# Editing a minibinder against a DUF1579 domain-containing protein

The starting design is a helical minibinder of 67 residues, modelled lying across the β-strands of a DUF1579 domain-containing protein.

Target: MLGEVVSETSGKRIVRRVLGTNPPTVEVSFEDSGSVLGVPCSGFGTYESVIRADGSIFGHGRGAMATADGELITWQGSGQGKFGPGGAVSYRGMLFFQTASQKLAEIAAAPGAFEYEVDAAGNTHSKVWAWK

Starting design: SDEEIEALSYDEAMAAAIQAAKENGDELMVNVIQYLFGPDDGPDEEVDERNRPALLQVLRAARAAQQ

Co-folded model of the target and the binder:
């Protein structure tokens, strides 16, 4: 059962590194900021996208988030994506979180279902729900 | 020719690759080119030369498919 929103962030794609063209494969890094469990945070991540012959996209990535008071969360996950206008991509998938923070421990108690979008201009948006 | 392709700027090569994919009716490749190589918004004083070899490879492949 999907629960509450546990994180929402917005940011920018900052680098792309093409890893291959057959299949088309790109490593993407982004930076963002927003909230996690109601706490302001900033973060960054890197993922690889493989474009399949049927036009679907598979992504796998990892990253970290930090709060202003120094709490740290790391995550890994995978998703399936599809193209939108101008090379935009939307993903849906699952994230798994780790933290030593007692304050933020709830983020690691369940998998996170995510929606992630990057538009044609490189603006990103991510939203994560607890899957309890 | 290889010499003509190697002389293209990044922007010229991207436009040429998109045009070739469109002429081939390959809408997936248009999306791929835009996603892999398309410019982001904002001031960009640098072309990402690290990806230029892959872009030229895609351009060459798209033109070869026209023949």
């Amino acid at each position: 059962m999907l629960g509450e929103v546990v994180s929402e962030t917005s940011g920018k794609r900052i680098v792309r590194r093409v890893l291959g063209t057959n299949p088309p494969t790109v490593e993407v890094s982004f930076e963002d900021s927003g909230s996690v469990l109601g706490v302001p945070c900033s973060g960054f991540g890197t993922y690889e996208s493989v474009i399949r012959a049927d036009g679907s996209i598979f992504g796998h990535g990892r990253g970290a988030m930090a709060t202003a008071d120094g709490e740290l969360i790391t995550w890994q996950g995978s998703g399936q994506g599809k193209f939108g206008p101008g090379g935009a991509v939307s993903y849906r998938g699952m994230l798994f979180f780790q933290t030593a923070s007692q304050k933020l421990a709830e983020i690691a108690a369940a998998p996170g279902a995510f929606e992630y979008e990057v538009d044609a201009a490189g603006n990103t948006h991510s939203k994560v729900w607890a899957w309890k | 020719s290889d010499e003509e392709i190697e002389a293209l700027s990044y922007d010229e090569a991207m436009a040429a690759a998109i045009q070739a994919a469109k002429e081939n009716g390959d809408e997936l490749m248009v999306n791929v080119i835009q996603y892999l190589f398309g410019p982001d918004d904002g001031p960009d004083e640098e072309v990402d030369e690290r990806n230029r070899p892959a872009l030229l490879q895609v351009l060459r492949a798209a033109r070869a498919a026209q023949q």

Binder helix 3 covers a largely hydrophobic patch that includes target Val18, Pro24, Val26, Ile51 and Phe83. The following loop passes target Arg13 and Arg16, and helix 4 runs along the strand leading to target Thr21. All structures and outcomes here are computed predictions, and none has been measured.

## Step 1: L36T, P39T, N51H

With L36T, P39T and N51H, the design ranks far worse than the start, which remains the running best. The variant has no reliable modelled placement, so only the original contacts can guide us. Binder Leu36 rests on target Val18 and Val26, and binder Asn51 hydrogen-bonds to the backbone of target Arg16 and Val18. Both roles may suffer, while binder Pro39 has little contact to lose.

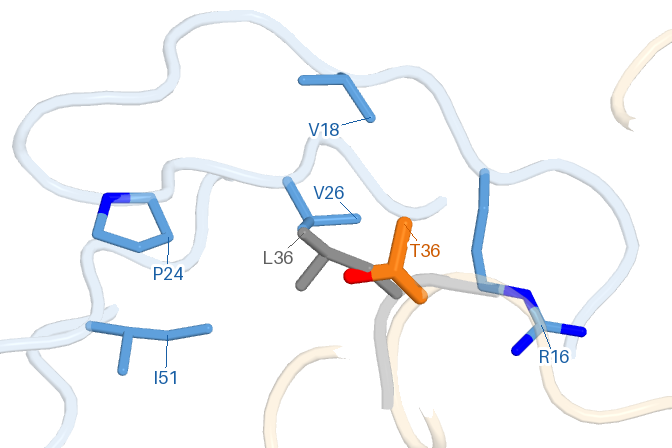
L36T near target Val18, Pro24 and Val26, with the old side chain gray, the new one orange and target residues blue. Here and below, any dashes link polar atoms that lie close in one sampled model; the text counts only contacts that most of the models share.

## Step 2: D40E, N51D, A54N

D40E, N51D and A54N also rank far worse and are dropped. Again the complex cannot be placed with confidence. Glutamate keeps the charge that binder Asp40 offers target Arg13 and Arg16. Aspartate at binder position 51, however, lacks the amide NH₂ that can donate hydrogen bonds to backbone carbonyls, making it a plausible culprit.

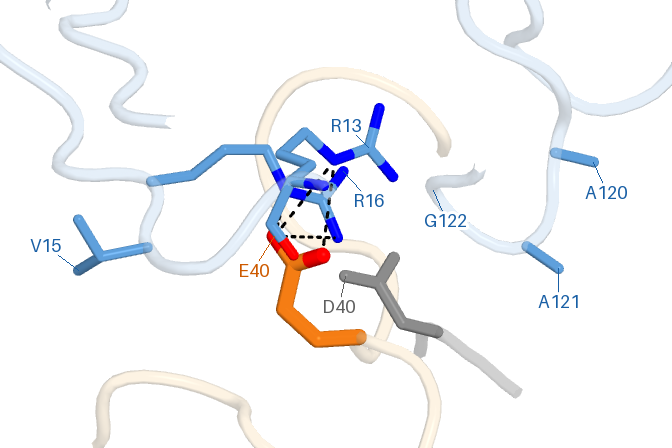
D40E beside target Arg13, Arg16 and Ala121.

## Step 3: R50H, A54Y, Q57E

The combination of R50H, A54Y and Q57E ranks better and becomes the running best. Binder Arg50 sat close to target Arg17, positive against positive. His50 instead hydrogen-bonds to that arginine and to the backbone of target Val18.

Where binder Ala54 reached only target Val18, Tyr54 extends over Leu19, Gly20 and Thr21 too. Binder Glu57 keeps the hydrogen bond to target Thr21. Less repulsion and more buried surface probably both help, though their shares cannot be separated.

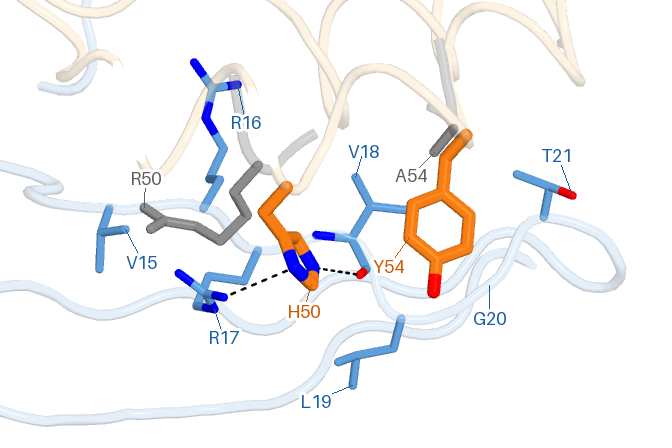
A54Y and R50H along the target stretch from Arg17 to Thr21.

## Step 4: Y35F, F37N, D40S

Making Y35F, F37N and D40S leaves the design ranking far worse than the running best. Without its hydroxyl, binder residue 35 loses the hydrogen bond to target Ser49, and it also leaves target Ile51. Binder Asn37 gives up the phenylalanine's contact with target Val18, and binder Ser40 cannot form the salt bridges to target Arg13 and Arg16. Any of these losses could contribute.

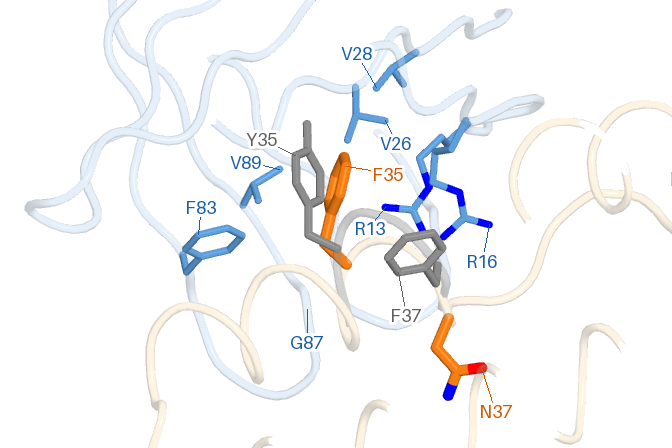
Y35F and F37N with target Arg16, Val26, Val28 and Phe83.

## Step 5: N31Y, L36N, N51T

N31Y, L36N and N51T rank far worse. No trustworthy arrangement of the complex emerges. Binder Asn31 lies against target Phe83, but the other edits look more suspect: position 36 turns polar over a hydrophobic patch, and threonine at 51 is probably too short to reproduce the asparagine's bonds to the target backbone.

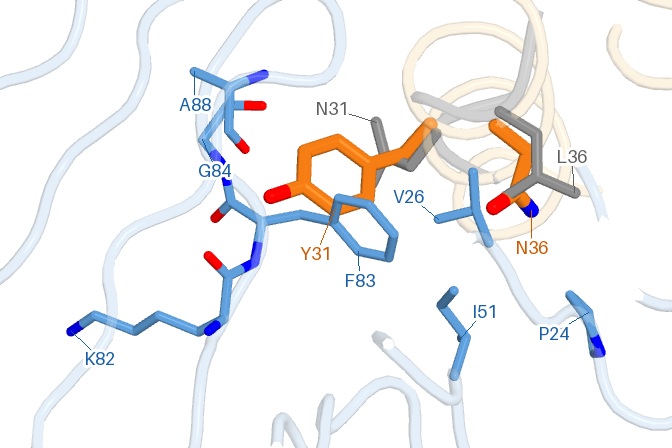
L36N and N31Y, with the variant laid onto the earlier design's pose, near target Pro24, Val26 and Phe83.

## Step 6: L28K, P39L, N51I

The variant carrying L28K, P39L and N51I ranks far worse, and its position on the target is uncertain. Lysine brings a charge to where binder Leu28 meets target Gly55 and Phe83. Isoleucine at binder position 51 has no side-chain group that can hydrogen-bond, so the link to the target strand is presumably lost.

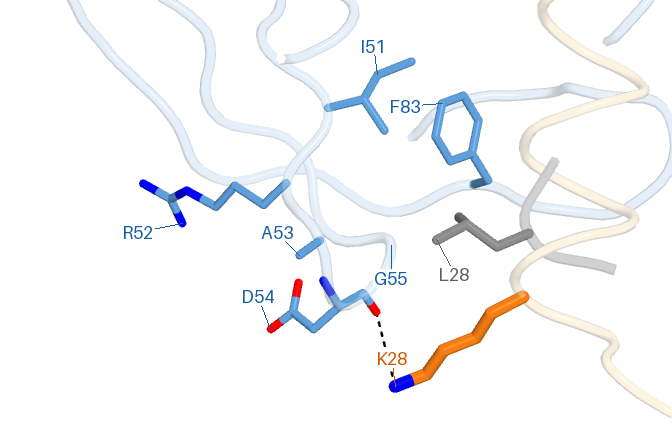
L28K near target Ile51, Gly55 and Phe83.

## Step 7: Y35R, L36F, Y54N

Together, Y35R, L36F and Y54N rank far worse. Binder Arg35 finds a hydrogen bond to target Tyr47, but abandons target Val26, Ser49 and Ile51 and brings positive charge near target Arg13. Binder Asn54 no longer covers target Leu19 and Gly20. Binder Phe36 actually widens its contact, adding target Thr25 and Ile51, so the other two edits are likelier causes.

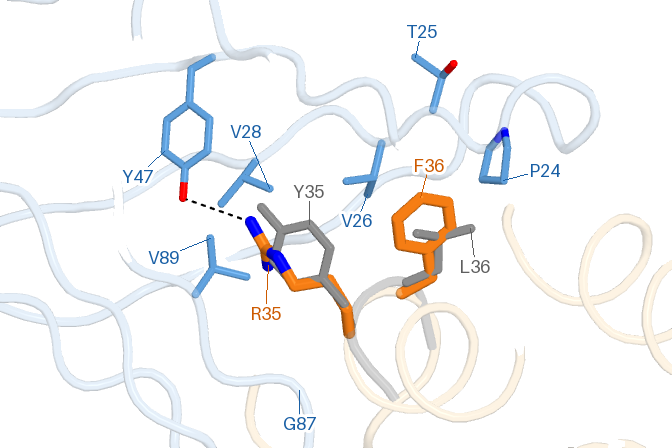
Y35R and L36F among target Pro24, Thr25, Val26 and Tyr47.

## Step 8: N31F, V32Y, L36G

After N31F, V32Y and L36G, the design ranks worse. Binder Phe31 adds contact with target Gly84 and Pro85, but binder Tyr32 keeps only target Pro24, losing Ile51 and Phe83. Glycine at binder position 36 leaves target Val18 and Val26 nearly uncovered and may also loosen the helix. Extra contact at the rim apparently does not repay losses in the middle.

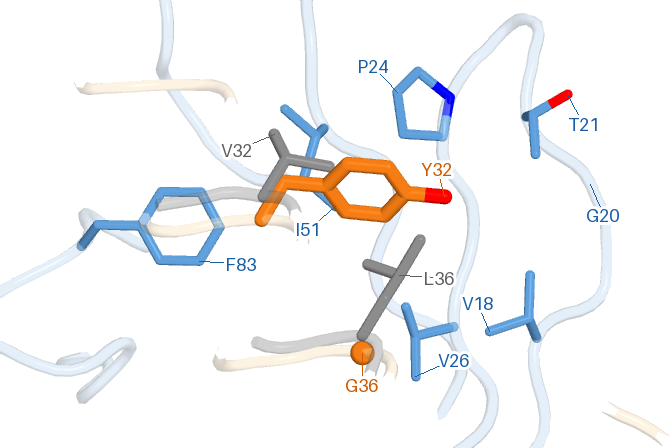
V32Y and L36G facing target Val18, Pro24, Val26 and Ile51.

## Step 9: L36F, D40G, G42E

L36F, D40G and G42E rank better, giving a new running best that keeps the step 3 edits. Binder Phe36 retains the leucine's contacts with target Val18, Pro24 and Val26 and reaches Thr25 and Ile51, as in step 7. A broad ring seems to suit this patch.

Binder Gly40 gives up its salt bridges, but its neighbors compensate: binder Asp41 now pairs with target Arg13, and the backbone of binder Pro39 hydrogen-bonds to the same arginine. Binder Glu42 only grazes target Ile14. The gain could come from the ring, the rearranged loop or both.

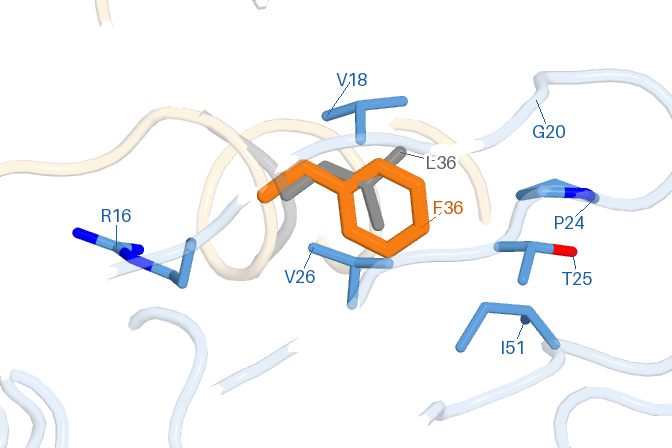
L36F against target Val18, Pro24, Thr25, Val26 and Ile51.

## Step 10: Q34K, D41A, P53E

Q34K, D41A and P53E rank about the same, so the running best stays. Binder Lys34 loses the glutamine's hydrogen bond to the backbone of target Gly87, and binder Ala41 loses the salt bridges to target Arg13 and Arg16. New backbone hydrogen bonds, from binder Gly40 to target Arg13 and binder Glu42 to target Ile14, may offset this. Binder position 53 makes no lasting contact either way.

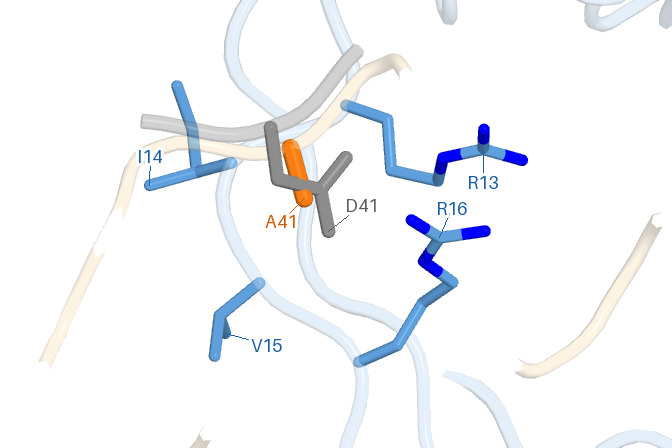
D41A beside target Arg13, Ile14 and Arg16.

## Step 11: L28F, F36M, G40P

With L28F, F36M and G40P in place, the design ranks worse. Binder Phe28 adds target Ile51, while binder Met36 keeps most of the ring's contacts but misses target Thr25. Binder Pro40 touches target Ala121, and the bond from binder Pro39 to target Arg13 disappears. Proline may restrict the loop, but these modest contact changes do not clearly explain the result.

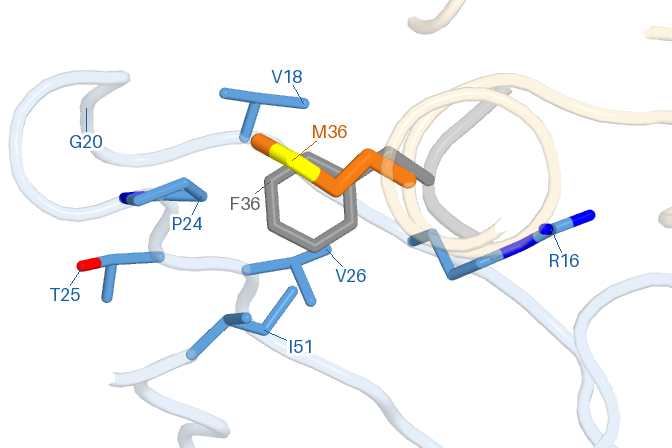
F36M near target Val18, Pro24, Thr25 and Val26.

## Step 12: N31F, Y35R, G40L

The edits N31F, Y35R and G40L rank far worse. Binder Arg35 again trades target Ser49, Val26 and Ile51 for a bond to Tyr47, and now sits near both target Arg13 and Arg16, where repulsion is likely. Binder Leu40 leans on target Arg16, while binder Pro39 loses its bonds to both arginines. Binder Phe31 simply keeps the contact with target Phe83.

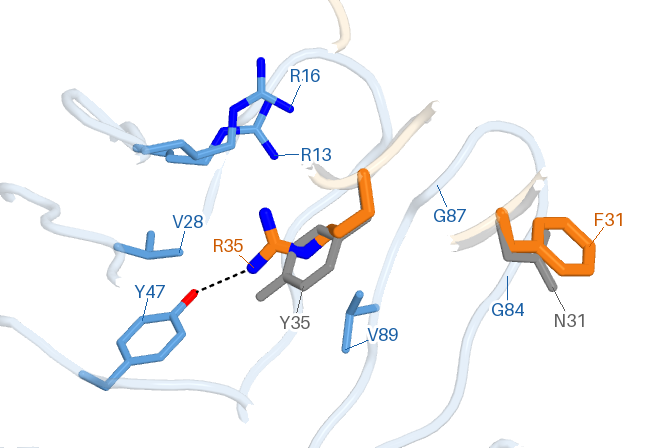
Y35R and N31F with target Arg13, Arg16, Tyr47 and Gly84.

## Step 13: Q34S, F37I, E57Y

Q34S, F37I and E57Y yield a design that ranks far worse. Binder Ser34 no longer reaches target Gly86 and Gly87, although its backbone bonds to target Arg16. Binder Ile37 scarcely meets target Val18, and binder Tyr57 touches target Thr21 without the hydrogen bond. Since step 10 tolerated losing the Gly87 bond, positions 37 and 57 deserve suspicion.

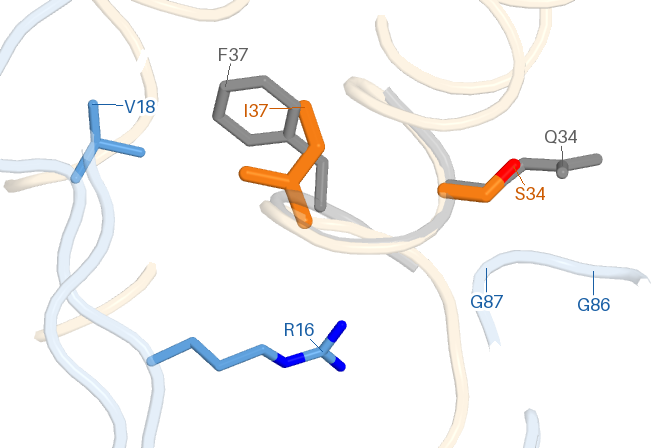
Q34S and F37I near target Arg16, Val18, Gly86 and Gly87.

## Step 14: N51F, Y54P, E57V

N51F, Y54P and E57V rank far worse, and the prediction settles on no dependable pose. The edits remove the side chains that hydrogen-bond to the backbone of target Arg16 and Val18, cover Leu19 and Gly20, and bond to Thr21. Proline is also likely to distort binder helix 4.

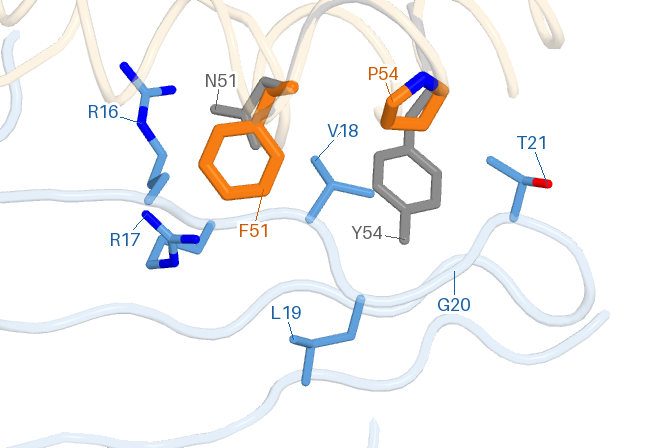
Y54P and N51F, with the variant laid onto the earlier design's pose, along target Arg16 to Thr21.

## Step 15: F36A, G40L, D41V

Introducing F36A, G40L and D41V makes the design rank far worse. Binder Ala36 is too small to cover the patch around target Val18 and Val26. Binder Leu40 meets target Ile14 and Arg16, while binder Val41 leaves the arginines for target Lys12 and Gly122. Losing binder Asp41 was tolerated in step 10, which points toward the missing ring or the bulkier loop.

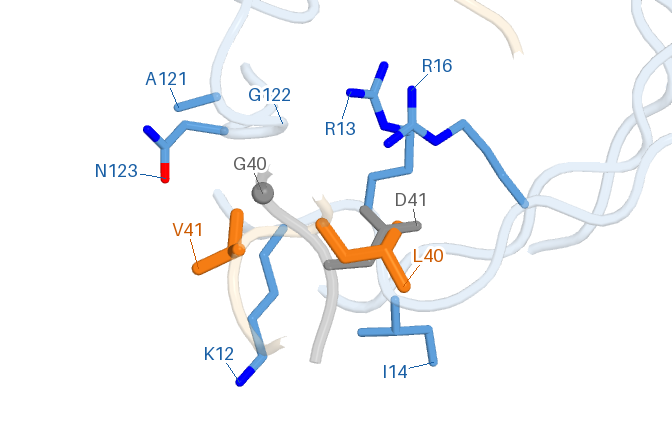
D41V and G40L among target Lys12, Ile14, Arg16 and Gly122.

## Step 16: Y35Q, E46L, Y54R

Y35Q, E46L and Y54R rank worse. Binder Gln35 keeps target Phe83, Gly87 and Val89 but loses Val26, Ile51 and the Ser49 hydrogen bond. Binder Arg54 bonds to the backbone of target Val18 yet uncovers Leu19 and Gly20. Binder position 46 stays off the interface, so losing the two tyrosines is the likelier explanation.

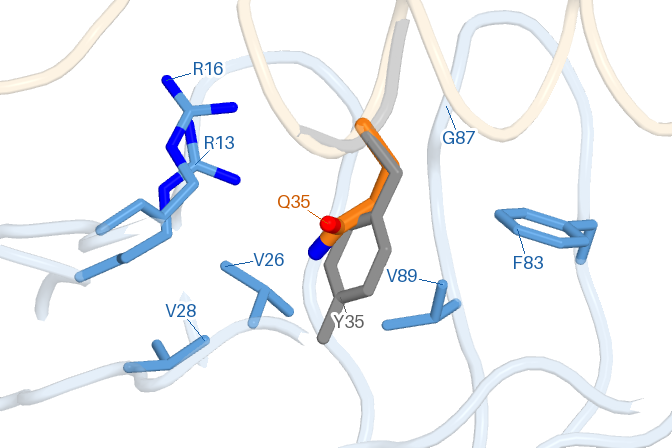
Y35Q near target Arg16, Val26, Phe83 and Val89.

## The final design

The best design overall comes from step 9 and carries L36F, D40G, G42E, R50H, A54Y and Q57E. It ranks far better than the start, and its interface is predicted with confidence.

Final design: SDEEIEALSYDEAMAAAIQAAKENGDELMVNVIQYFFGPGDEPDEEVDEHNRPYLLEVLRAARAAQQ

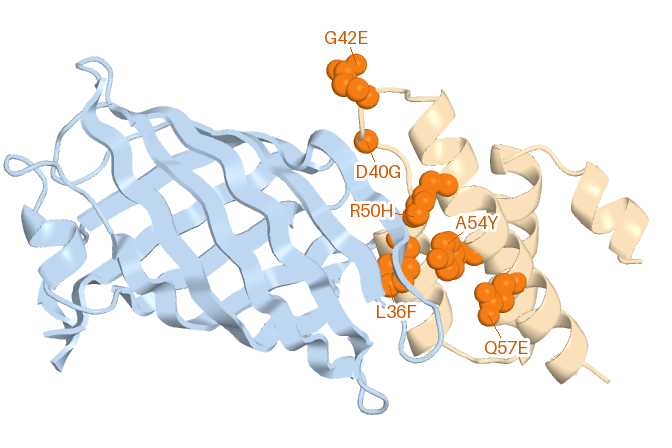
The whole final complex, with the target pale blue, the binder pale orange and side chains that differ from the start as orange spheres.

## What this target wants from a binder

Edits always came in groups, so preferences at single positions are inferences. The predictions most consistently favor keeping binder Asn51 and Tyr35. The asparagine's amide bonds to the backbone of target Arg16 and Val18, and every variant replacing it lacks a reliable pose. The tyrosine combines hydrophobic contact with a hydrogen bond to target Ser49, and variants with phenylalanine, glutamine or arginine there all rank lower.

Over the hydrophobic patch, the predictions favor a large nonpolar side chain at binder position 36, with phenylalanine in the best design, supported by Leu28, Val32 and Phe37. On helix 4 they favor histidine at 50 beside target Arg17, tyrosine at 54 across the strand, and a hydrogen-bonding partner for target Thr21 at 57. The loop seems more adaptable: the best design uses Gly40 and Asp41, but the salt bridges appear replaceable by backbone hydrogen bonds.

The predictions argue against small or polar residues at binder position 36, leucine or proline at 40, and positive charge near the target's arginines.